Side-chain replacements in a minibinder to a Bacillales glyoxalase-family protein

Target, a glyoxalase/bleomycin resistance protein/dioxygenase from Bacillales: MGKIKGSSIILLVKDIIQSSEFYRDLLGFDYEEIGLDEMKHVHVSRDQLTFILHPASKSADVRPLSSLQGGPQWDAFAYSDTIDLLFNEFKAKDVEIVYGLYLDPHWNEFAIRDRDGYVIAFGGKASN

Starting minibinder, 92 residues: GKKITFIEQVGADSVMIIMGGNMIPVFLDEKENKVYAYARDLNSNKAGPPKKVEVDKKLADELIEQFRKVIESGKVSEEAAELLEKMIKVLQ

Predicted starting complex, target first:
């Protein structure tokens, strides 16, 4: 029986260098450059979360779904068992907080906006 | 009613569902003997925190139906099935 070993979502970005640095330096992702010199893609990953950053031909082509009228509130969602620690980490790096920190004994949540306007929400347990 | 899809258990007392195209956490408060949902405004594209609301009777009936189907499917863990059974008991 065949198996699927994973997935990665492609994000169209305005500036591949600045977006890669944002994910690495502010969000703590690892990154790897892939592709041809002129058309490099960058894989960014942290724990189980992976994105492929693809450079846009025009900045106007970068239109996060969360920015569209009638679109979803998030462009991506990730689970964490340490929502409070992750929030404090991102806030200490001056990452834009869209909302949060929402704390409840059974569900904790916040959302950030990346350099291209993509909204990434994080939800789950707090560290205690 | 709206179509409800169970996604997964996301905590000891919590599951994630899809309802109206939105991911909604649902949790069991055993101390209060209640089930809550973290609802979102389906008509707004403005990102914001969820609102904790108690599951009403109509939604409860729909959740019970879906949770029973999920339990009967055998495709969830024993821990998830046990949590769903507890939620059903409270929602009845």
């Amino acid at each position: 029986m065949g198996k699927i070993k994973g997935s990665s979502i492609i994000l169209l970005v305005k500036d591949i260098i600045q977006s890669s640095e944002f994910y690495r330096d502010l969000l703590g992702f690892d990154y790897e450059e892939i592709g041809l010199d002129e058309m490099k893609h960058v894989h960014v990953s942290r724990d189980q979360l992976t994105f492929i950053l693809h450079p846009a031909s025009k900045s106007a082509d970068v239109r996060p779904l969360s920015s569209l009228q009638g679109g979803p509130q998030w462009d991506a969602f990730a689970y964490s068992d340490t929502i409070d620690l992750l929030f404090n980490e991102f806030k200490a790096k001056d990452v834009e907080i869209v909302y949060g920190l929402y704390l409840d004994p059974h569900w904790n949540e916040f959302a950030i906006r990346d350099r291209d306007g993509y909204v990434i929400a994080f939800g789950g347990k707090a560290s205690n | 009613g709206k179509k409800i899809t169970f996604i997964e258990q996301v905590g000891a007392d919590s599951v994630m569902i899809i309802m109206g195209g939105n991911m909604i956490p649902v949790f069991l408060d055993e101390k209060e003997n209640k089930v809550y949902a973290y609802a979102r405004d389906l008509n707004s594209n403005k990102a914001g925190p969820p609102k904790k609301v108690e599951v009403d009777k109509k939604l409860a009936d729909e959740l019970i139906e879906q949770f029973r189907k999920v339990i009967e499917s055998g495709k969830v863990s024993e821990e998830a099935a046990e949590l769903l059974e507890k939620m059903i008991k409270v929602l009845q």

The site was rich in aromatic side chains. The target's strands presented Phe77, Tyr79, Tyr102 and Trp107, along with the acidic Asp104 and Glu109, while its loops supplied Gln73, Trp74, Tyr99 and His106. The binder met this surface with four strands and adjoining loops. Every structure and binding effect described here was computed, not measured. Each candidate was made from, and compared with, the best design up to that point, termed the parent sequence.

(1) Y38V, in the binder's fourth strand, was predicted to leave binding about the same. Tyr38 had rested against target Tyr102, Asp104 and Trp107 and hydrogen-bonded to Asp104. Valine kept both aromatic neighbours but lost the aspartate. New contacts, from binder Arg40 to target Gln73 and binder Pro50 to target Tyr99, may have compensated. The parent sequence was kept.

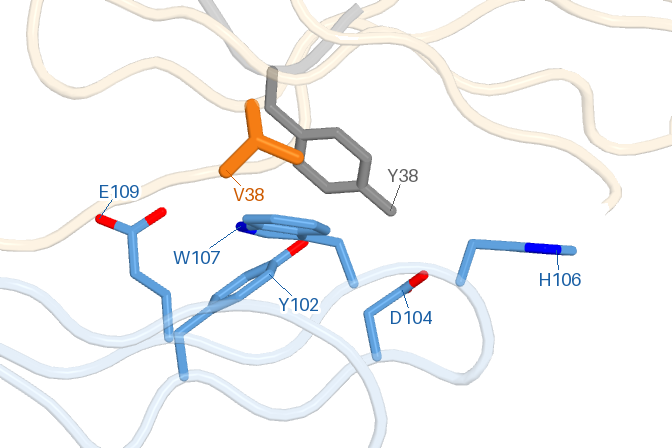
Y38V beside target Tyr102, Asp104 and Trp107, with the old side chain in gray, the new one in orange and target residues in blue. Here and below, any dashes link polar atoms that lie close in one sampled model; the text follows the consensus of the predictions, so the two can differ.

(2) The loop replacement P49W was predicted to destabilize the complex. Pro49 had lain against target Tyr99, whereas the tryptophan candidate could not be placed reliably. Proline offers a compact surface to an aromatic ring and also restrains the backbone, and either property may have mattered.

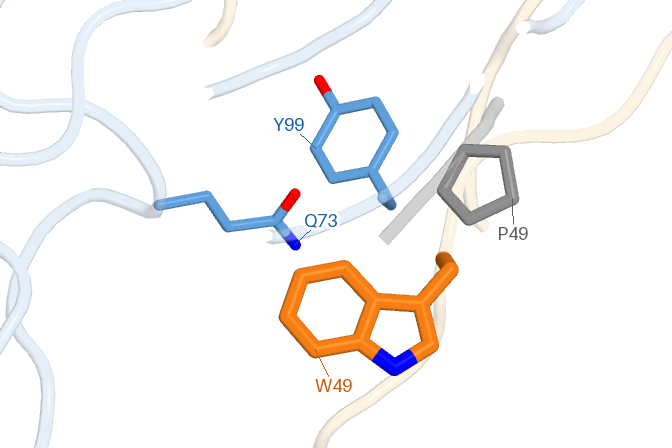
P49W, laid onto the parent sequence's pose, with target Gln73 and Tyr99.

(3) E8N/P25I, in the first and third strands, made no appreciable difference to predicted binding. Glu8 had contacted and hydrogen-bonded to target Tyr79, which the shorter asparagine scarcely reached. Isoleucine took over proline's contact with target Trp107. Elsewhere, packing was gained at target His106 and Tyr102, while binder Met16 lost target Tyr79 and Trp107. These shifts may have cancelled, and neither replacement was retained.

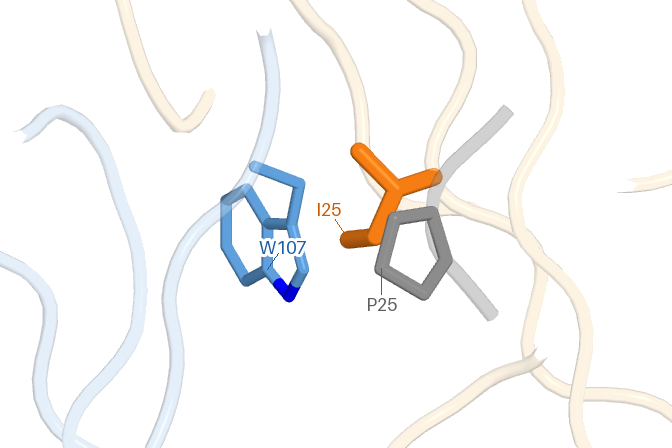
P25I next to target Trp107.

(4) The Y38K candidate was predicted to bind worse. No dependable arrangement emerged to compare with tyrosine's contacts at target Tyr102, Asp104 and Trp107. Lysine could in principle pair with the aspartate, but a flexible, charged side chain probably suited the flanking rings poorly.

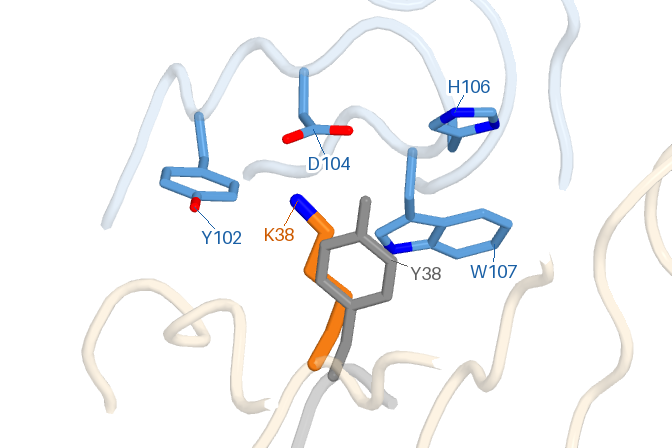
Y38K among target Tyr102, Asp104, His106 and Trp107.

(5) Worse binding was predicted for A47R, in a binder loop. Ala47 had fitted against target Gln73 and Tyr99, and with arginine the binding geometry became uncertain. A space suited to a methyl group may have been unable to take a long, charged side chain.

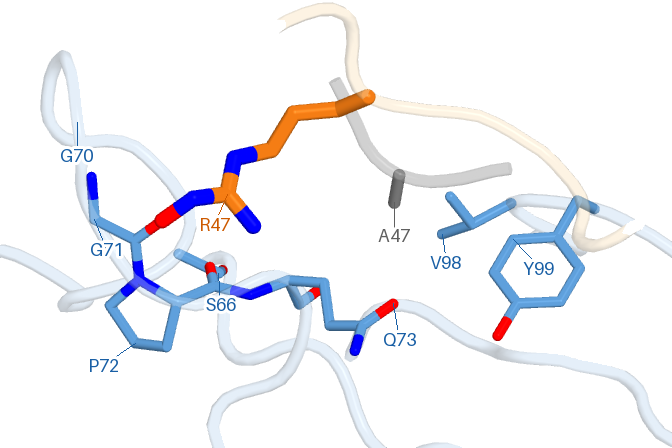
A47R with nearby target residues, including Gln73, Val98 and Tyr99.

(6) K52I was predicted to destabilize the complex. From its loop, Lys52 had formed a salt bridge with target Asp104. The candidate's placement was too uncertain to assign contacts, but isoleucine cannot make that charge pair, which plausibly accounted for the result.

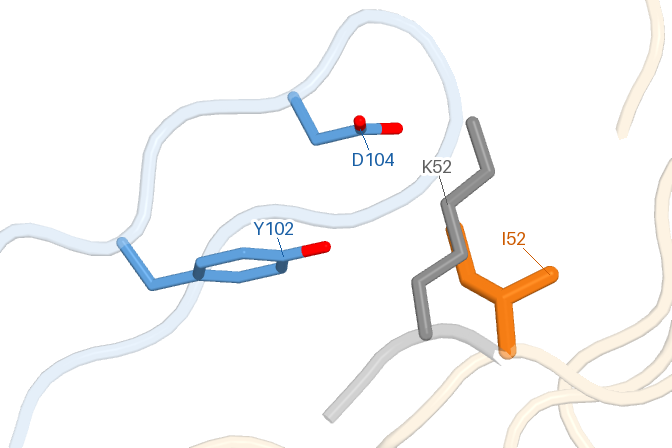
K52I near target Tyr102 and Asp104.

(7) With D41P, in the fourth strand, predicted binding was essentially unchanged. Aspartate and proline each only grazed target Gln73, suggesting that this side chain contributed little to the interface. The replacement was not carried forward.

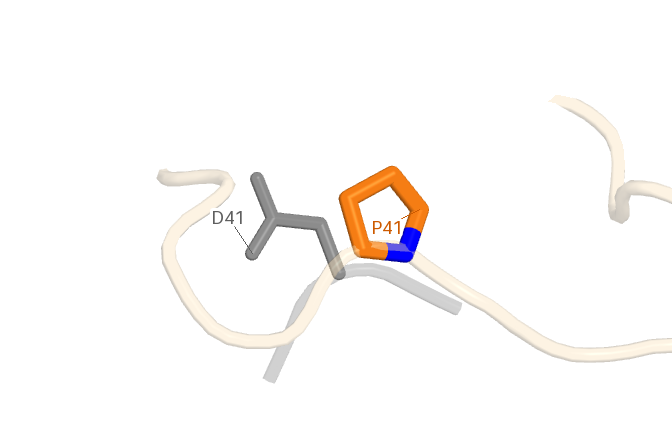
D41P, with no target residue close enough to be drawn.

(8) F27V, in the third strand, was predicted to stabilize the complex greatly. Valine lay against target His106, as phenylalanine had, and the gains appeared at other positions. Binder Asp29 now touched and hydrogen-bonded to His106, and binder Asp13 formed a salt bridge with target Lys125. Removing the bulky ring may have let these polar groups approach their partners, and β-branched valine is also well suited to a strand. This candidate became the parent sequence.

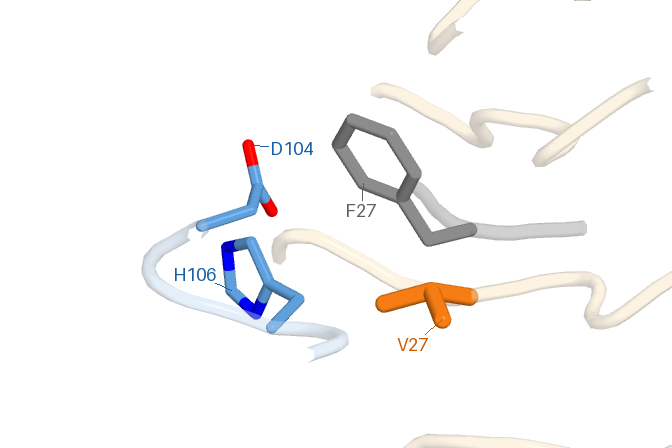
F27V beside target Asp104 and His106.

(9) The R40I candidate was predicted to bind far worse. Arg40, in the fourth strand, had both leaned on target Trp74 and formed a salt bridge with target Glu109. Isoleucine still met Trp74 and also touched Gln73, but lost the charge pair. Nonpolar contact alone was apparently a poor substitute.

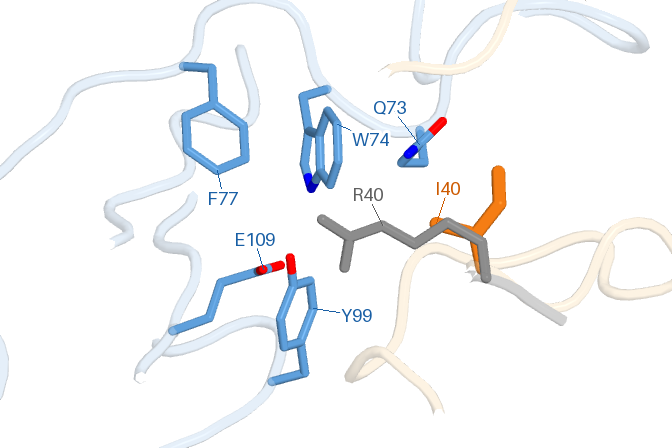
R40I with target Gln73, Trp74, Phe77, Tyr99 and Glu109.

(10) A large destabilization was predicted for V27R. Valine's contact with target His106 gave way to a complex with no well-defined arrangement. Since both phenylalanine and arginine fared much worse than valine, the position appeared to prefer a compact side chain, although arginine's charge may have added its own penalty.

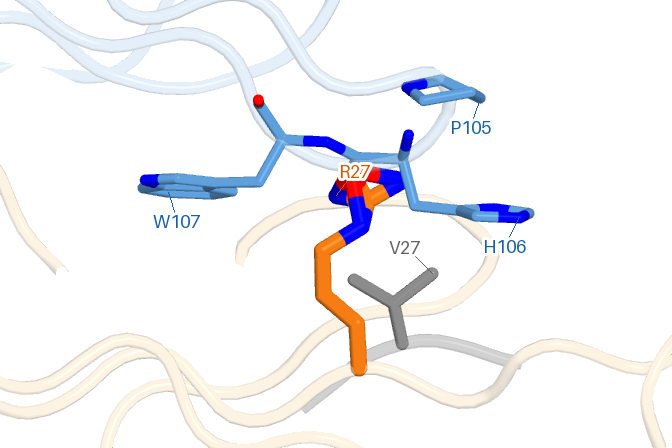
V27R near target Pro105, His106 and Trp107.

(11) D13N/D29L, in a loop and the third strand respectively, was predicted to destabilize the complex severely. In the parent sequence, Asp13 had a hydrogen bond to target His106 and a salt bridge to target Lys125, whereas asparagine held no consistent contact. Leu29 still touched His106 but could not reproduce the hydrogen bond of Asp29. The lost polar interactions were the likely cause, though the cost could not be divided between the two replacements.

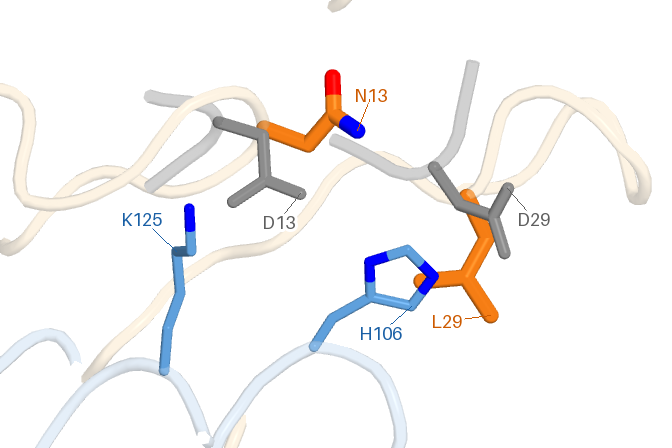
D13N/D29L with target His106 and Lys125.

(12) Y38V, now in a sequence carrying Val27, was predicted to bind far worse. Of tyrosine's target partners, valine kept only Trp107 and lost Tyr102 and Asp104. Binder Asp13 also lost its salt bridge to target Lys125, and binder Met23 and Pro49 parted from target Phe77 and Tyr102, respectively. The same replacement had been neutral in candidate 1, so the fit adopted with Val27 seemed to depend more on a large ring at position 38.

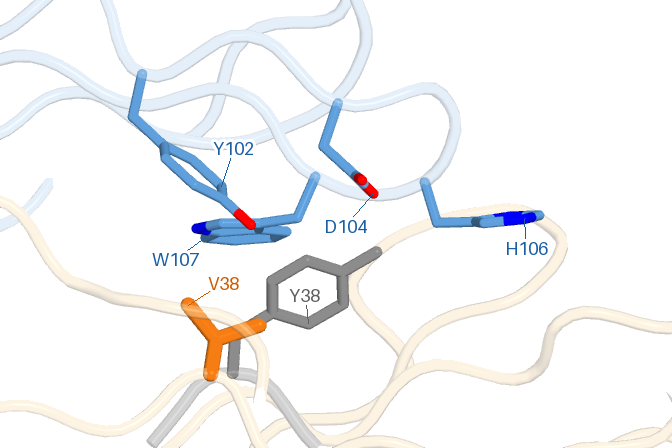
Y38V among target Tyr102, Asp104, His106 and Trp107.

(13) On its own, D13A was predicted to destabilize the complex. Alanine made no lasting contact in place of the bonds to target His106 and Lys125, and binder Glu8 lost its packing against target Tyr79. This single replacement supported a role for the Asp13 carboxylate in this parent sequence.

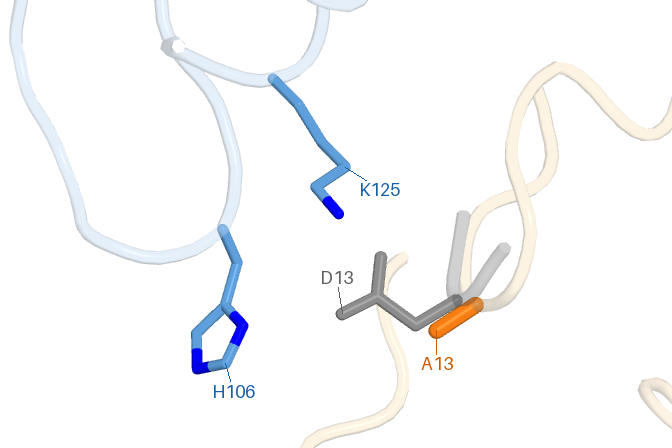
D13A near target His106 and Lys125.

(14) Better binding was predicted for Y38F. Phenylalanine gave up the hydrogen bond to target Asp104 but stayed against Tyr102, Asp104 and Trp107 and added His106. Binder Tyr36 and Lys52 also reached His106, the lysine with a hydrogen bond, while binder Asp13 lost its own bond to that residue. The ring thus seemed to be the useful part of tyrosine, and removing the hydroxyl may have allowed a closer fit. Y38F joined F27V in the parent sequence.

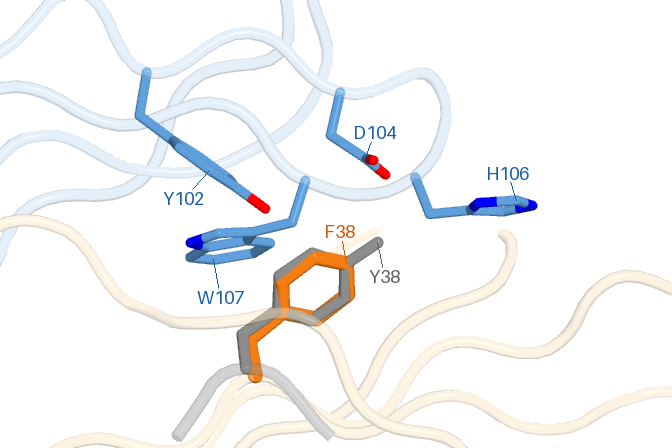
Y38F among target Tyr102, Asp104, His106 and Trp107.

(15) The loop replacement G48A was predicted to be about neutral. Like glycine, alanine made only glancing contact with target Gln73, Tyr99 and Glu109, so the added methyl group seemed neither to clash nor to fill a useful space. Glycine was kept.

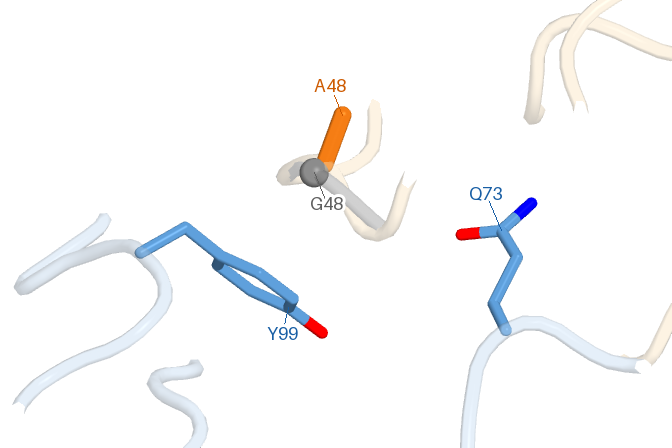
G48A near target Gln73 and Tyr99.

(16) Together, P25A/N45K were predicted to stabilize the complex. Ala25 preserved proline's contact with target Trp107. Loop position 45 stayed peripheral, brushing target Gln69 as asparagine and Gly70 as lysine. Binder Asp41 gained a backbone hydrogen bond to target Gln73, while binder Glu8 and Met16 lost their contacts with target Tyr79. These changes did not clearly explain the gain. Removing proline may have eased the third strand, but neither replacement was tested alone. Both entered the parent sequence.

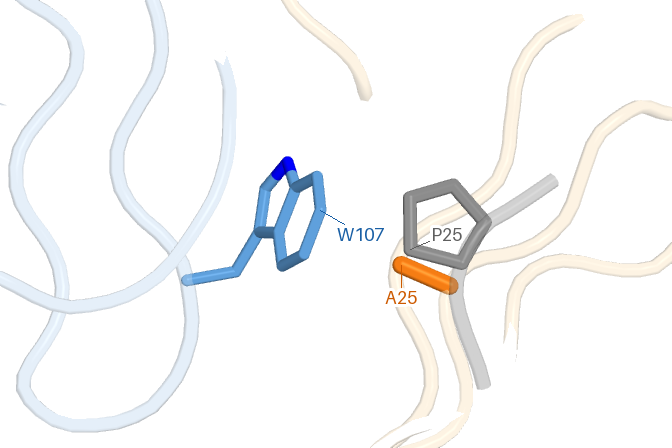
P25A next to target Trp107.

(17) The P50L candidate was predicted to bind worse. Pro50, in a loop, had sat against target Tyr102 and Glu109. Leucine instead met Trp74 and Trp107 and made a backbone hydrogen bond to Glu109. Meanwhile, binder Arg40 lost its salt bridge to Glu109, binder Phe38 lost Tyr102 and binder Val10 lost Trp107. The larger side chain appeared to gain its contacts at the expense of more valuable ones.

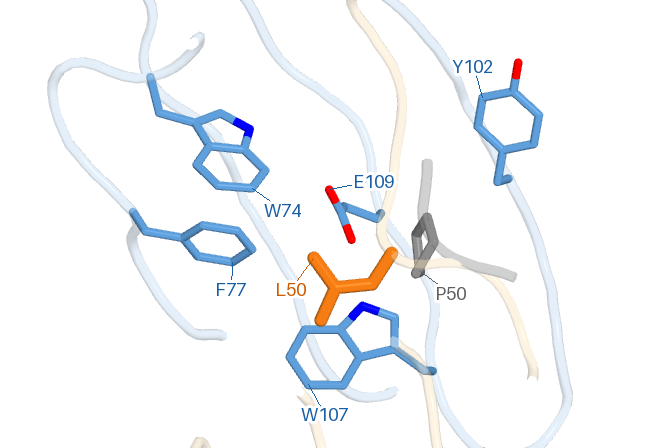
P50L with target Trp74, Phe77, Tyr102, Trp107 and Glu109.

The best design overall carried P25A/F27V/Y38F/N45K. It had a confidently modelled interface and was predicted to bind far better than the starting minibinder.

Final sequence: GKKITFIEQVGADSVMIIMGGNMIAVVLDEKENKVYAFARDLNSKKAGPPKKVEVDKKLADELIEQFRKVIESGKVSEEAAELLEKMIKVLQ

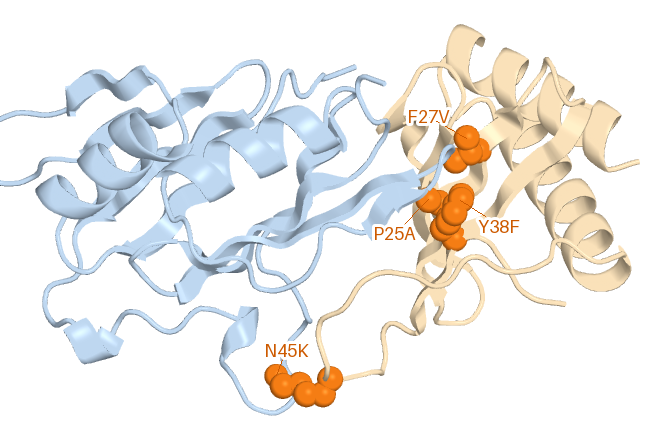
The final complex, with the target in pale blue, the binder in pale orange and the side chains that differ from the start as orange spheres.

For this target, the predictions favored nonpolar coverage of the aromatic surface, supported by specific charge pairs. Phenylalanine was the best residue tried at binder position 38, where it met target Tyr102, Asp104, His106 and Trp107. Compact valine was preferred at position 27, with binder Asp29 hydrogen-bonding to His106 and binder Tyr36 lying against it. Binder Val10, Met16, Met23 and Ala25 together covered target Trp74, Phe77, Tyr79 and Trp107, although the first three were never varied and Ala25 was assessed only alongside Lys45. In the binder's loop, the small Ala47, Pro49 and Pro50 suited target Tyr99 and Tyr102.

The predictions also favored positive charges opposite the target's acids, with binder Arg40 at Glu109 and binder Lys52 at Asp104. Binder Asp13 was preferred when tested, though it was not among the final interface contacts. The replacements to avoid were bulky side chains at positions 27, 47, 49 and 50, nonpolar substitutes for the salt-bridging residues, and lysine at position 38. Valine at position 38 was also disfavored once Val27 was present, so tolerance in one sequence did not guarantee tolerance in the next.